# Design review: antibody Fv variants against a Bacteroidota LysM domain-containing protein

Target, a LysM domain-containing protein from Bacteroidota: MKINQFFKTNALAIAAIIFAGTTMSFKLAEKKAAPQDFYYNSSDISPNAFHNVANWNTTMPTDCSTEEPVRPCKVTVPEGSTLSSVLGSKTNSQVLAISQGYRPAP

Starting Fv, with heavy (H:) and light (L:) chains each numbered sequentially: VH: QVQLVQSGAEVKKPGASVKVSCKASGYTFTKYYINWMRQAPGQGLEWMGWINPENGGTTYADKFQGRVTFTLDTSISTAYMELSRLRSDDTAVYYCARGPLSKSMQRFDKWGQGTLVTVSS VL: DVVMTQSPLSLPVTLGQPASISCRSSQSLLDSDGLNFLHWYLQKPGQSPQLLIYLASLVLWGVPDRFSGSGSGTDFTLKISRVEAEDVGVYYCMQALQTPFTFGQGTKLEIK

A model of the two together, with the target as the first chain:
Amino acid sequence: MKINQFFKTNALAIAAIIFAGTTMSFKLAEKKAAPQDFYYNSSDISPNAFHNVANWNTTMPTDCSTEEPVRPCKVTVPEGSTLSSVLGSKTNSQVLAISQGYRPAP
Amino acid sequence: QVQLVQSGAEVKKPGASVKVSCKASGYTFTKYYINWMRQAPGQGLEWMGWINPENGGTTYADKFQGRVTFTLDTSISTAYMELSRLRSDDTAVYYCARGPLSKSMQRFDKWGQGTLVTVSS
Amino acid sequence: DVVMTQSPLSLPVTLGQPASISCRSSQSLLDSDGLNFLHWYLQKPGQSPQLLIYLASLVLWGVPDRFSGSGSGTDFTLKISRVEAEDVGVYYCMQALQTPFTFGQGTKLEIK
């Protein structure tokens, strides 16, 4: 019963902390209202490489084009989402399908 | 860079055949369908079908089945469309376009410049 | 065959003003992976069609950010936030969920 009483008592305090944190996040979210672009910055073209979040960062490569879809160039992560959820367990082909631009063979 | 360069304009009489070429460069030819579209003067776009350069497999839109043939010469990265028993309503600009073999990427990201075929008596 | 219907078929627009083009399909273009196989092309006067937007909402690399796409299932929209002179031409939607691939009738955008 102590655990249930703890949750009931701390629900208001947790809600207040969450509300205050939500308020601060909402102010920061105003700066992050736009979708976030991520770029594939790896030479790895092996199976499942393209959904690996470690291969992505926010620096745009200089060689992106519409030419040959060997590697992805850009994926846009919508507001309120994460790169991990957008990439998920997609195959390389599925990541290329949602990529905006491509990079040549390494 | 990726290019699709088509053969020049043709003037044909009704009942003849025409063969349009589409030469690809700047990419791995066997990894993309070659799609064929046409556009009659002042009209919209119409898909005629595709050929898979990997295996020569074709799909033709029902409207053209029996009159159109798609072929390849992979040694020169070139696709061909031959339309037979031409009628005046076959007067159109004919386009080739590449589309990746991957199901999730079926879209036409590169197009040829078009080939005007005029059928008149 | 999937029938694609565009509206309007003619769209005169004042430079700098927004434009909106509707495309409707006779059946859903949403696949089992949650992707809408609907693409938008622009054919500028005297040119081949060029891909602008794919999978309903993804803007092709190099296309200006004033272009956007939205919609799902059977109803799709292309928007231009501020029309420029280079945007003149005929806009086509196309479904690529199943063969035969089919186009809308086209929407001719012109400056009035």

All structures and binding changes described here were computed by a model, and none was measured.

## 1. H:Y32F

H:Tyr32 in CDR-H1 rested against target Pro69. With phenylalanine in its place, the mutant was predicted to be a looser binder than the starting design, which remained the running best. Its placement on the target was uncertain, so the contacts did not explain why losing the hydroxyl hurt in this background.

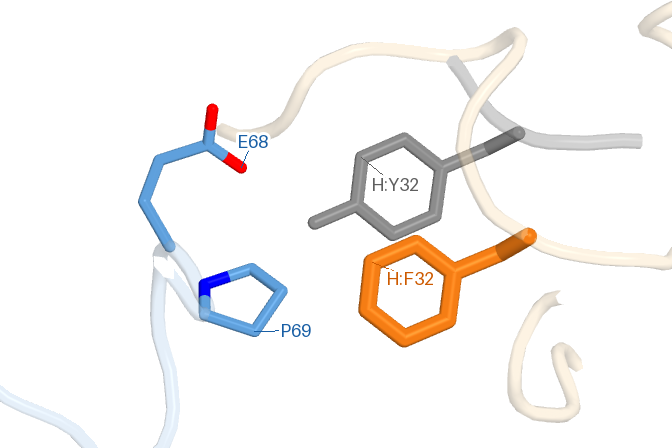
H:Y32F, with the old side chain in gray, the new one in orange, and target Glu68 and Pro69 in blue. Dashes in these pictures mark polar contacts in a single prediction; the text counts only contacts that most of the models share.

## 2. L:L35I

L:Leu35 in CDR-L1 only grazed target Ile98. The prediction for isoleucine: a far worse binder. No reliable binding geometry emerged. Since the direct contact was so slight, branching next to the backbone may have disturbed the loop itself.

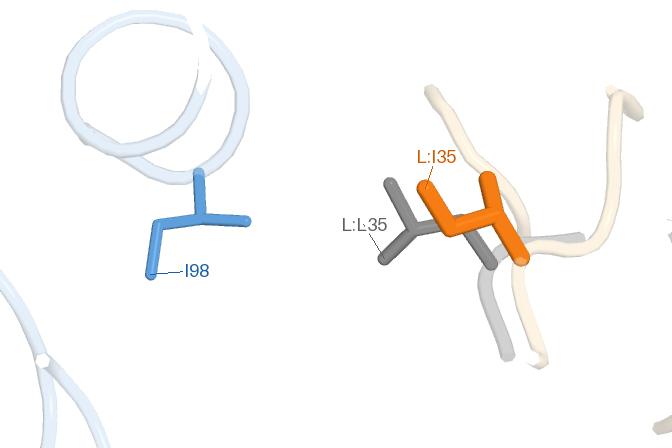
L:L35I beside target Ile98, with the mutant laid onto the earlier pose.

## 3. H:Y32R

Arginine replaced the H:Tyr32 ring that lay against target Pro69. This mutant was expected to stick far less well than the running best, and it could not be placed with confidence. A flexible, charged chain was probably a poor substitute for an aromatic face against proline.

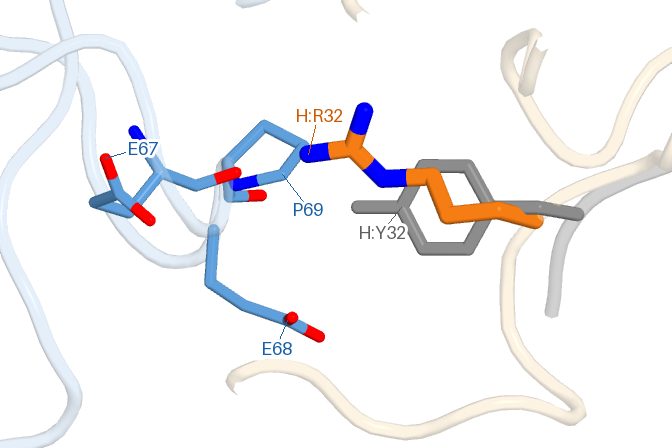
H:Y32R overlaid on the earlier pose, near target Glu67, Glu68 and Pro69.

## 4. H:T28M

H:Thr28 in CDR-H1 lightly brushed target Glu68. With methionine there, modelled target engagement was comparable to the running best, and the mutation was not kept. H:Met28 hydrogen-bonded to Glu68 through its backbone, which suggested that the longer side chain added little.

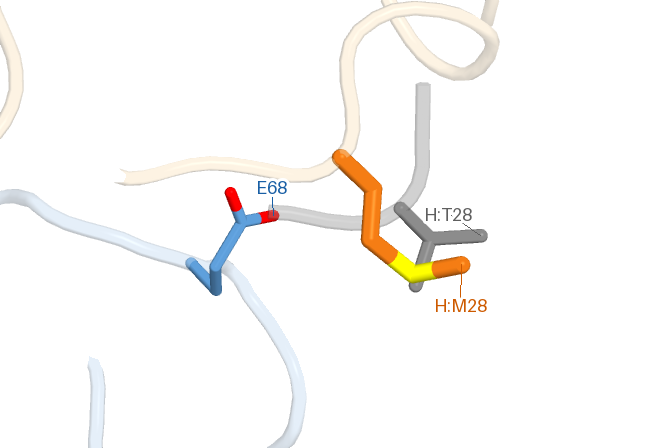
H:T28M beside target Glu68.

## 5. H:G26S and H:M105T

H:Gly26 in CDR-H1 scarcely reached target Glu68, while H:Met105 in CDR-H3 nestled against target Pro69, Leu96, Ala97 and Tyr102. The double mutant was predicted to bind more loosely than the running best. Its contacts were unresolved. Short, polar threonine may have covered that hydrophobic patch poorly, although neither mutation was tested alone.

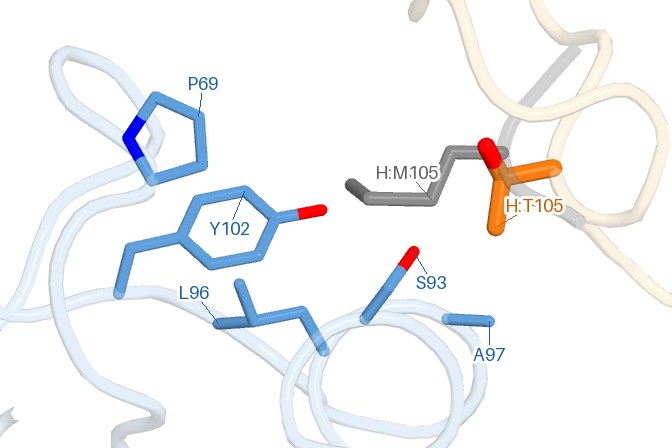
H:M105T among target Pro69, Ser93, Leu96, Ala97 and Tyr102.

## 6. H:M105I

Here only H:Met105 changed, on the same patch around target Leu96. The computed result for isoleucine: a far worse binder, with no dependable pose. Hydrophobicity alone seemed insufficient, and the site probably suited methionine's long, flexible, unbranched chain.

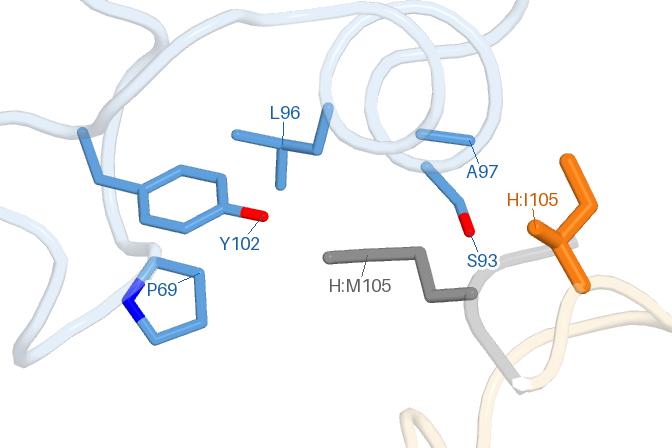
H:M105I with target Pro69, Leu96, Ala97 and Tyr102.

## 7. H:M105Y and L:W61S

Tyrosine replaced H:Met105 on its hydrophobic patch. Serine replaced L:Trp61 in CDR-L2, which touched target Tyr39, Met60, Cys64, Ser65, Cys73, Lys74, Gln100 and Gly101. The binder bearing both was expected to hold the target far more weakly than the running best.

No trustworthy complex was obtained. Serine could hardly cover the surface of an indole, and tyrosine may have crowded its site, but the two effects could not be separated.

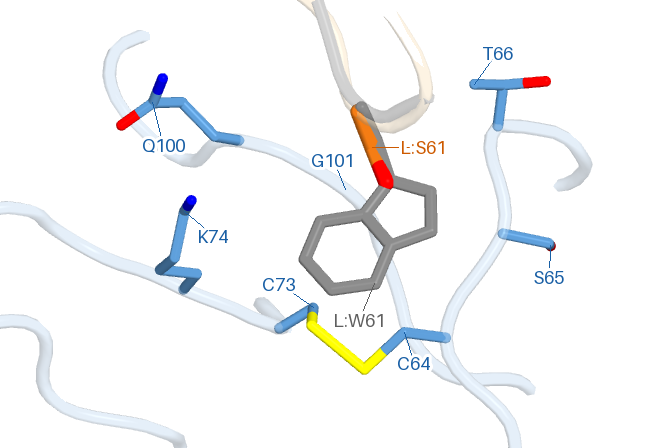
L:W61S laid onto the earlier pose, with target residues including Cys64, Cys73, Lys74 and Gln100.

## 8. L:L58F

L:Leu58 in CDR-L2 leaned on target Ile98. Changing it to phenylalanine sharply reduced predicted engagement relative to the running best and left the binding geometry uncertain. The rigid ring was perhaps too bulky for a contact suited to an aliphatic side chain.

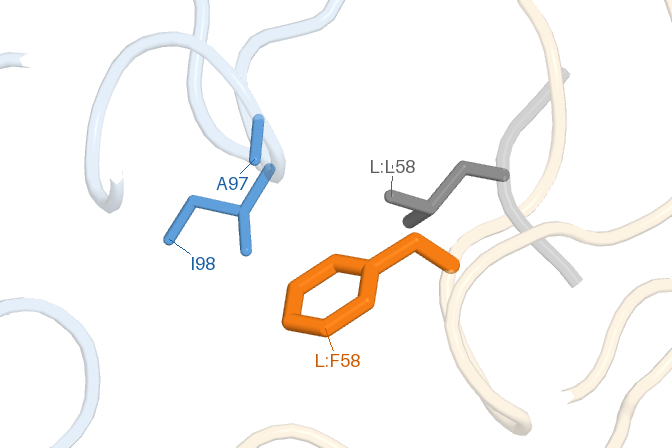
L:L58F beside target Ala97 and Ile98.

## 9. H:M105D and L:V59P

H:Met105 covered the patch around target Leu96, and the backbone of L:Val59 in CDR-L2 hydrogen-bonded to target Gln100. With aspartate and proline in their places, the mutant was modelled as a far looser binder than the running best.

It had no reliable pose. Burying a carboxylate is costly, and proline restricts the backbone and removes its amide hydrogen, so either mutation could have contributed.

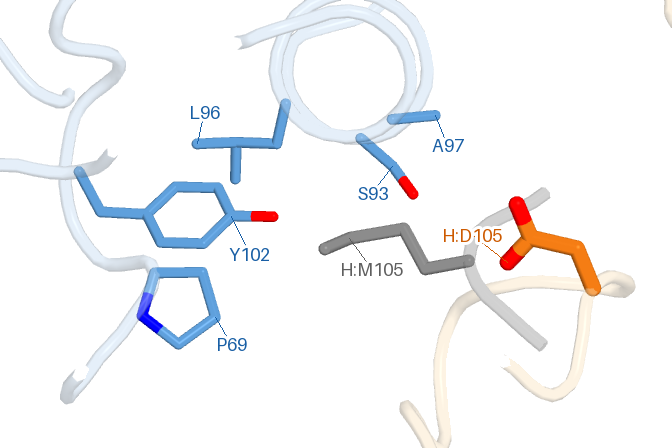
H:M105D overlaid on the earlier pose, with target Pro69, Leu96, Ala97 and Tyr102.

## 10. H:S104A and H:M105D

H:Ser104 in CDR-H3 skimmed target Ser93, Gln94 and Ala97, next to the patch under H:Met105. The prediction for alanine and aspartate together: a far worse binder. The new contacts could not be established. Charge on a nonpolar surface was again a plausible cause, though the alanine's share was unknown.

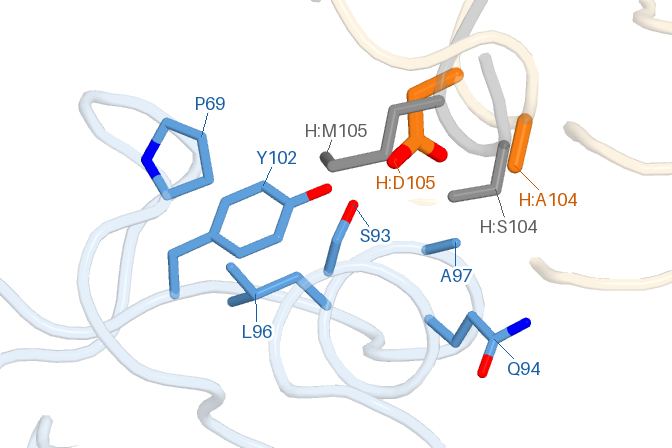
H:S104A and H:M105D laid onto the earlier pose, near target Pro69, Ser93, Gln94, Leu96, Ala97 and Tyr102.

## 11. H:R107G

H:Arg107 in CDR-H3 lay against target Ala97 and hydrogen-bonded to both that residue's backbone and target Tyr102. The glycine mutant was expected to stick far less well than the running best, and its placement was unclear. Removing the side chain presumably sacrificed those interactions and may also have loosened the loop.

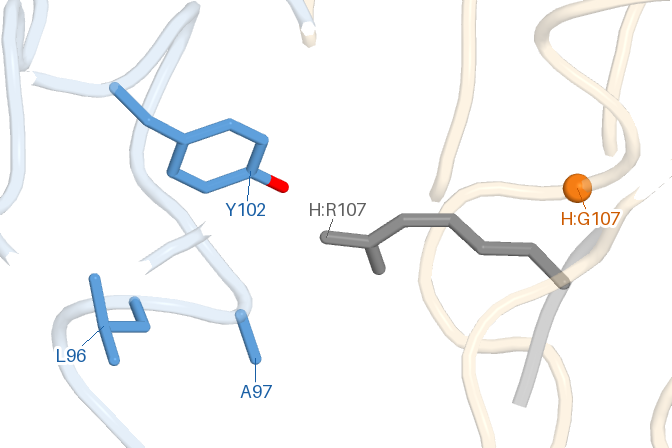
H:R107G with target Leu96, Ala97 and Tyr102.

## 12. L:L58I and L:L60F

In CDR-L2, L:Leu58 touched target Ile98 and L:Leu60 touched target Thr66. Mutating them to isoleucine and phenylalanine improved predicted engagement, and this mutant became the running best.

L:Ile58 reached target Gln100 as well as Ile98, while L:Phe60 stayed on Thr66. L:Asp33 gained a hydrogen bond and packing with target Gln94, and H:Arg98 traded its bond to the target Glu67 backbone for a salt bridge with that residue. H:Val2 lost its backbone bond to Glu67, and H:Tyr32 lost its packing against target Pro69. The pair may have reseated the Fv, but neither mutation could be credited alone.

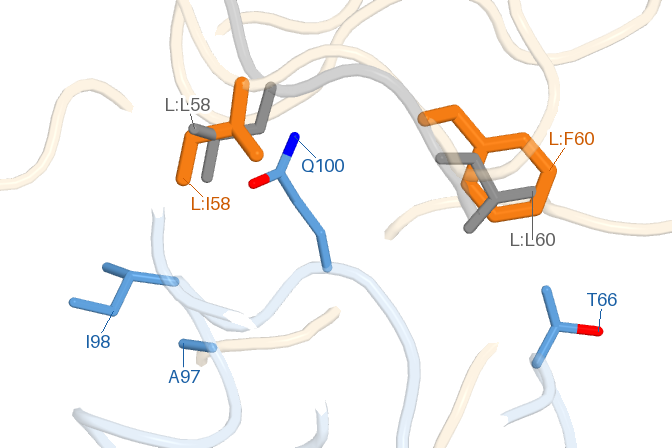
L:L58I and L:L60F with target Thr66, Ala97, Ile98 and Gln100.

## 13. H:S104G

In the new running best, H:Ser104 made only glancing contact with target Ser93 and Ala97. The glycine mutant was predicted to be a far looser binder and gave no dependable pose. Such faint contacts did not account for the drop, which may have reflected added flexibility in CDR-H3.

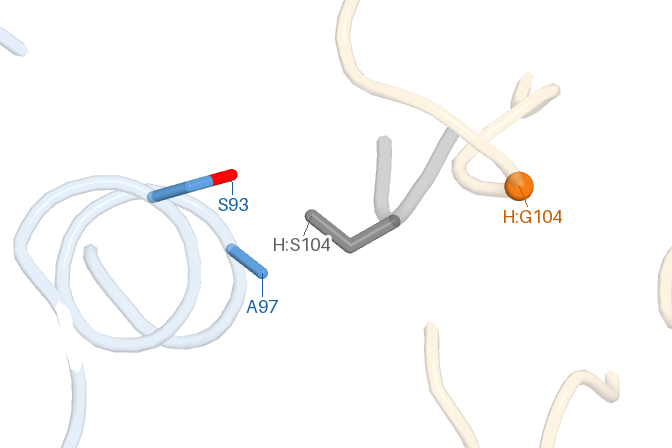
H:S104G overlaid on the earlier pose, beside target Ser93 and Ala97.

## 14. H:K103L

H:Lys103 in CDR-H3 had no consistent contact with the target. The computed result for leucine: a worse binder than the running best. H:Leu103 settled against target Pro69 and Leu96, while H:Met105 lost contact with target Tyr102. The leucine may have competed for the patch that methionine already occupied.

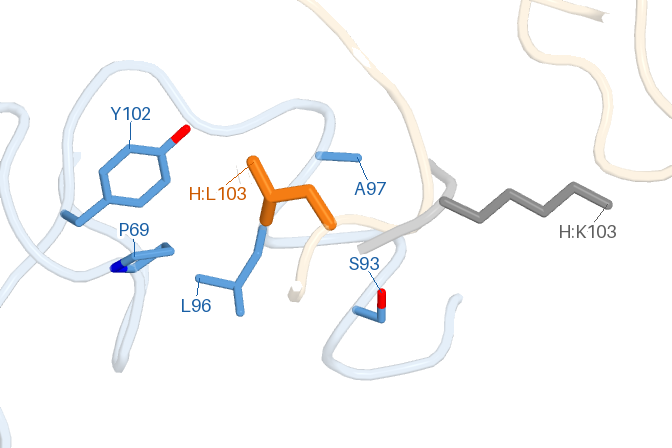
H:K103L near target Pro69, Leu96 and Tyr102, with the old binder laid onto the new pose.

## 15. H:G99S

H:Gly99 in CDR-H3 likewise made no lasting contact with the target. The binder bearing serine was expected to stick better than the running best, and it took over that role.

H:Ser99 made no stable target contact either. Elsewhere, hydrogen bonds appeared between the H:Thr28 backbone and target Glu68, between H:Tyr32 and the target Glu67 backbone, and between H:Arg98 and the target Thr66 backbone. The H:Arg98 salt bridge and the packing of L:Asp33 against target Gln94 were lost. Serine probably acted indirectly, by restricting the loop's shape.

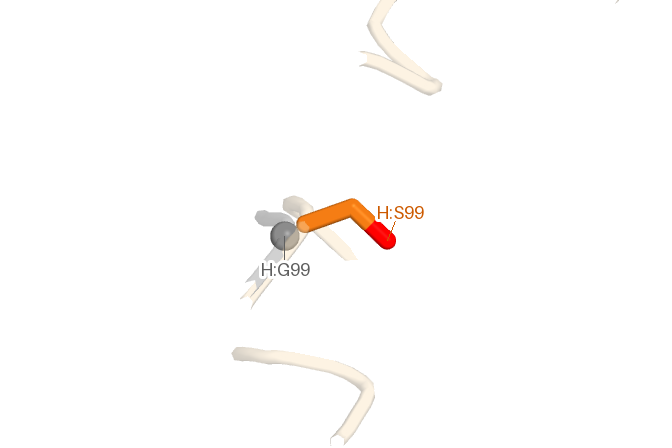
H:G99S, with no target residue close enough to be drawn.

## 16. H:Y32F

H:Tyr32 now hydrogen-bonded to the target Glu67 backbone. Replacing it with phenylalanine improved modelled engagement relative to the running best, and the mutation was carried forward.

H:Phe32 lay against target Glu68 and Pro69, and H:Pro100 also gained contact with Pro69. The same mutation had ranked worse in mutant 1, so the intervening changes had probably repositioned the ring to favor nonpolar packing.

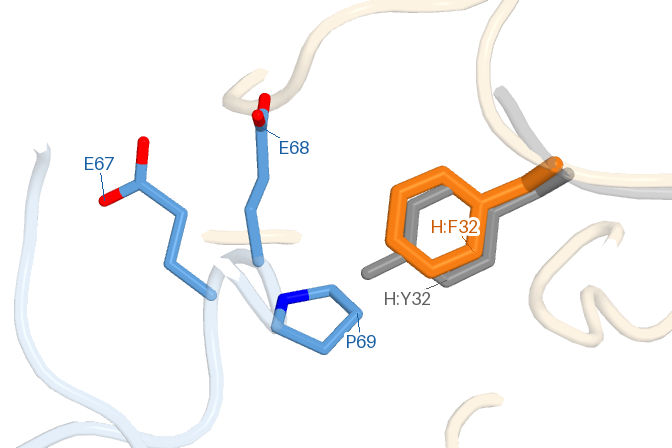
H:Y32F with target Glu67, Glu68 and Pro69.

## 17. H:P100Y and L:L55D

H:Pro100 in CDR-H3 touched target Pro69, and L:Leu55 in CDR-L2 covered target Ala97 and Ile98. With tyrosine and aspartate in their places, the mutant was predicted to bind more loosely than the running best.

H:Tyr100 kept the Pro69 contact, but L:Asp55 only brushed Ala97. Lost hydrophobic packing was a likely cause, though removing the proline could also have mattered.

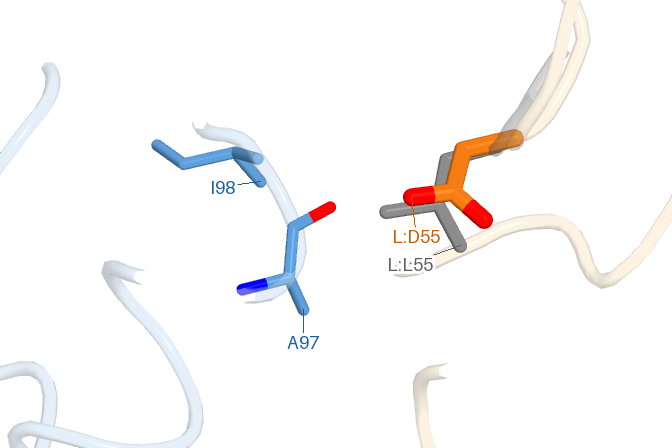
L:L55D beside target Ala97 and Ile98.

## 18. L:L55W

Only L:Leu55, seated on target Ala97 and Ile98, changed here. The prediction for tryptophan: a far worse binder than the running best.

L:Trp55 touched Ala97 and hydrogen-bonded to its backbone, but no longer covered Ile98. H:Arg107 lost its packing against Ala97, as did H:Pro100 against target Pro69. The indole's bulk probably cost more than its hydrogen bond repaid.

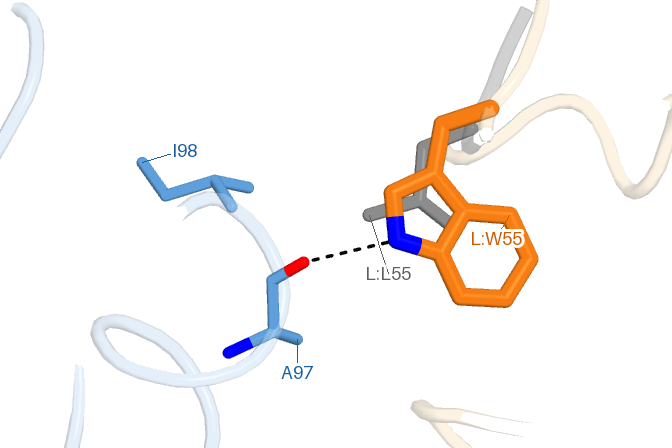
L:L55W beside target Ala97 and Ile98.

## The overall best and what the predictions favored

Mutant 16 ranked highest, carrying H:Y32F, H:G99S, L:L58I and L:L60F. It was predicted to bind far better than the start, and its interface was modelled with confidence.

Final sequence: VH: QVQLVQSGAEVKKPGASVKVSCKASGYTFTKFYINWMRQAPGQGLEWMGWINPENGGTTYADKFQGRVTFTLDTSISTAYMELSRLRSDDTAVYYCARSPLSKSMQRFDKWGQGTLVTVSS VL: DVVMTQSPLSLPVTLGQPASISCRSSQSLLDSDGLNFLHWYLQKPGQSPQLLIYLASIVFWGVPDRFSGSGSGTDFTLKISRVEAEDVGVYYCMQALQTPFTFGQGTKLEIK

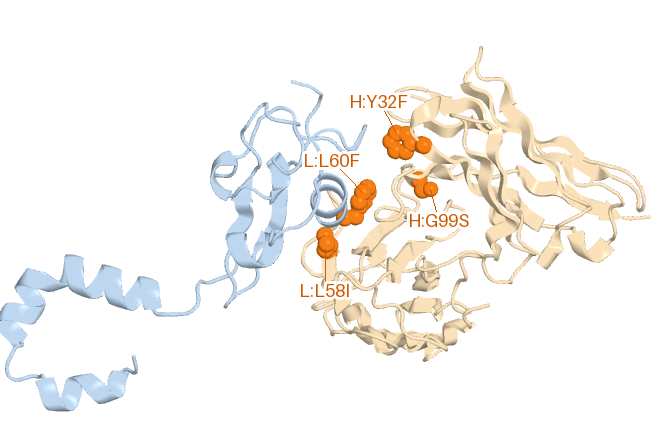
The whole final complex, with the target in pale blue, the binder in pale orange and side chains that differ from the start as orange spheres.

Around the target's Ser93 to Ile98 helix and nearby Tyr102, the predictions favored flexible, nonpolar H:Met105, hydrogen-bonding H:Arg107, and medium-sized aliphatic side chains at L:55 and L:58. Further along CDR-L2, they favored L:Phe60 on target Thr66, tested only together with L:Ile58. The best design also retained the broad aromatic contact of L:Trp61 and the L:Val59 backbone bond to target Gln100, though neither was probed alone.

The target's Thr66 to Pro69 loop was met by hydrogen bonds from H:Thr28 and H:Arg98, and by packing from H:Pro100 and an aromatic ring at H:32. Phenylalanine was preferred there only with the other retained mutations present. Within CDR-H3, serine was favored over glycine at H:99 and H:104, probably for loop shape.

The predictions disfavored extra bulk at L:55 or L:58, isoleucine at H:105 or L:35, arginine at H:32, leucine at H:103 and glycine at H:107. Judging from double mutants only, they also argued against aspartate facing the target's hydrophobic Leu96, Ala97 and Ile98.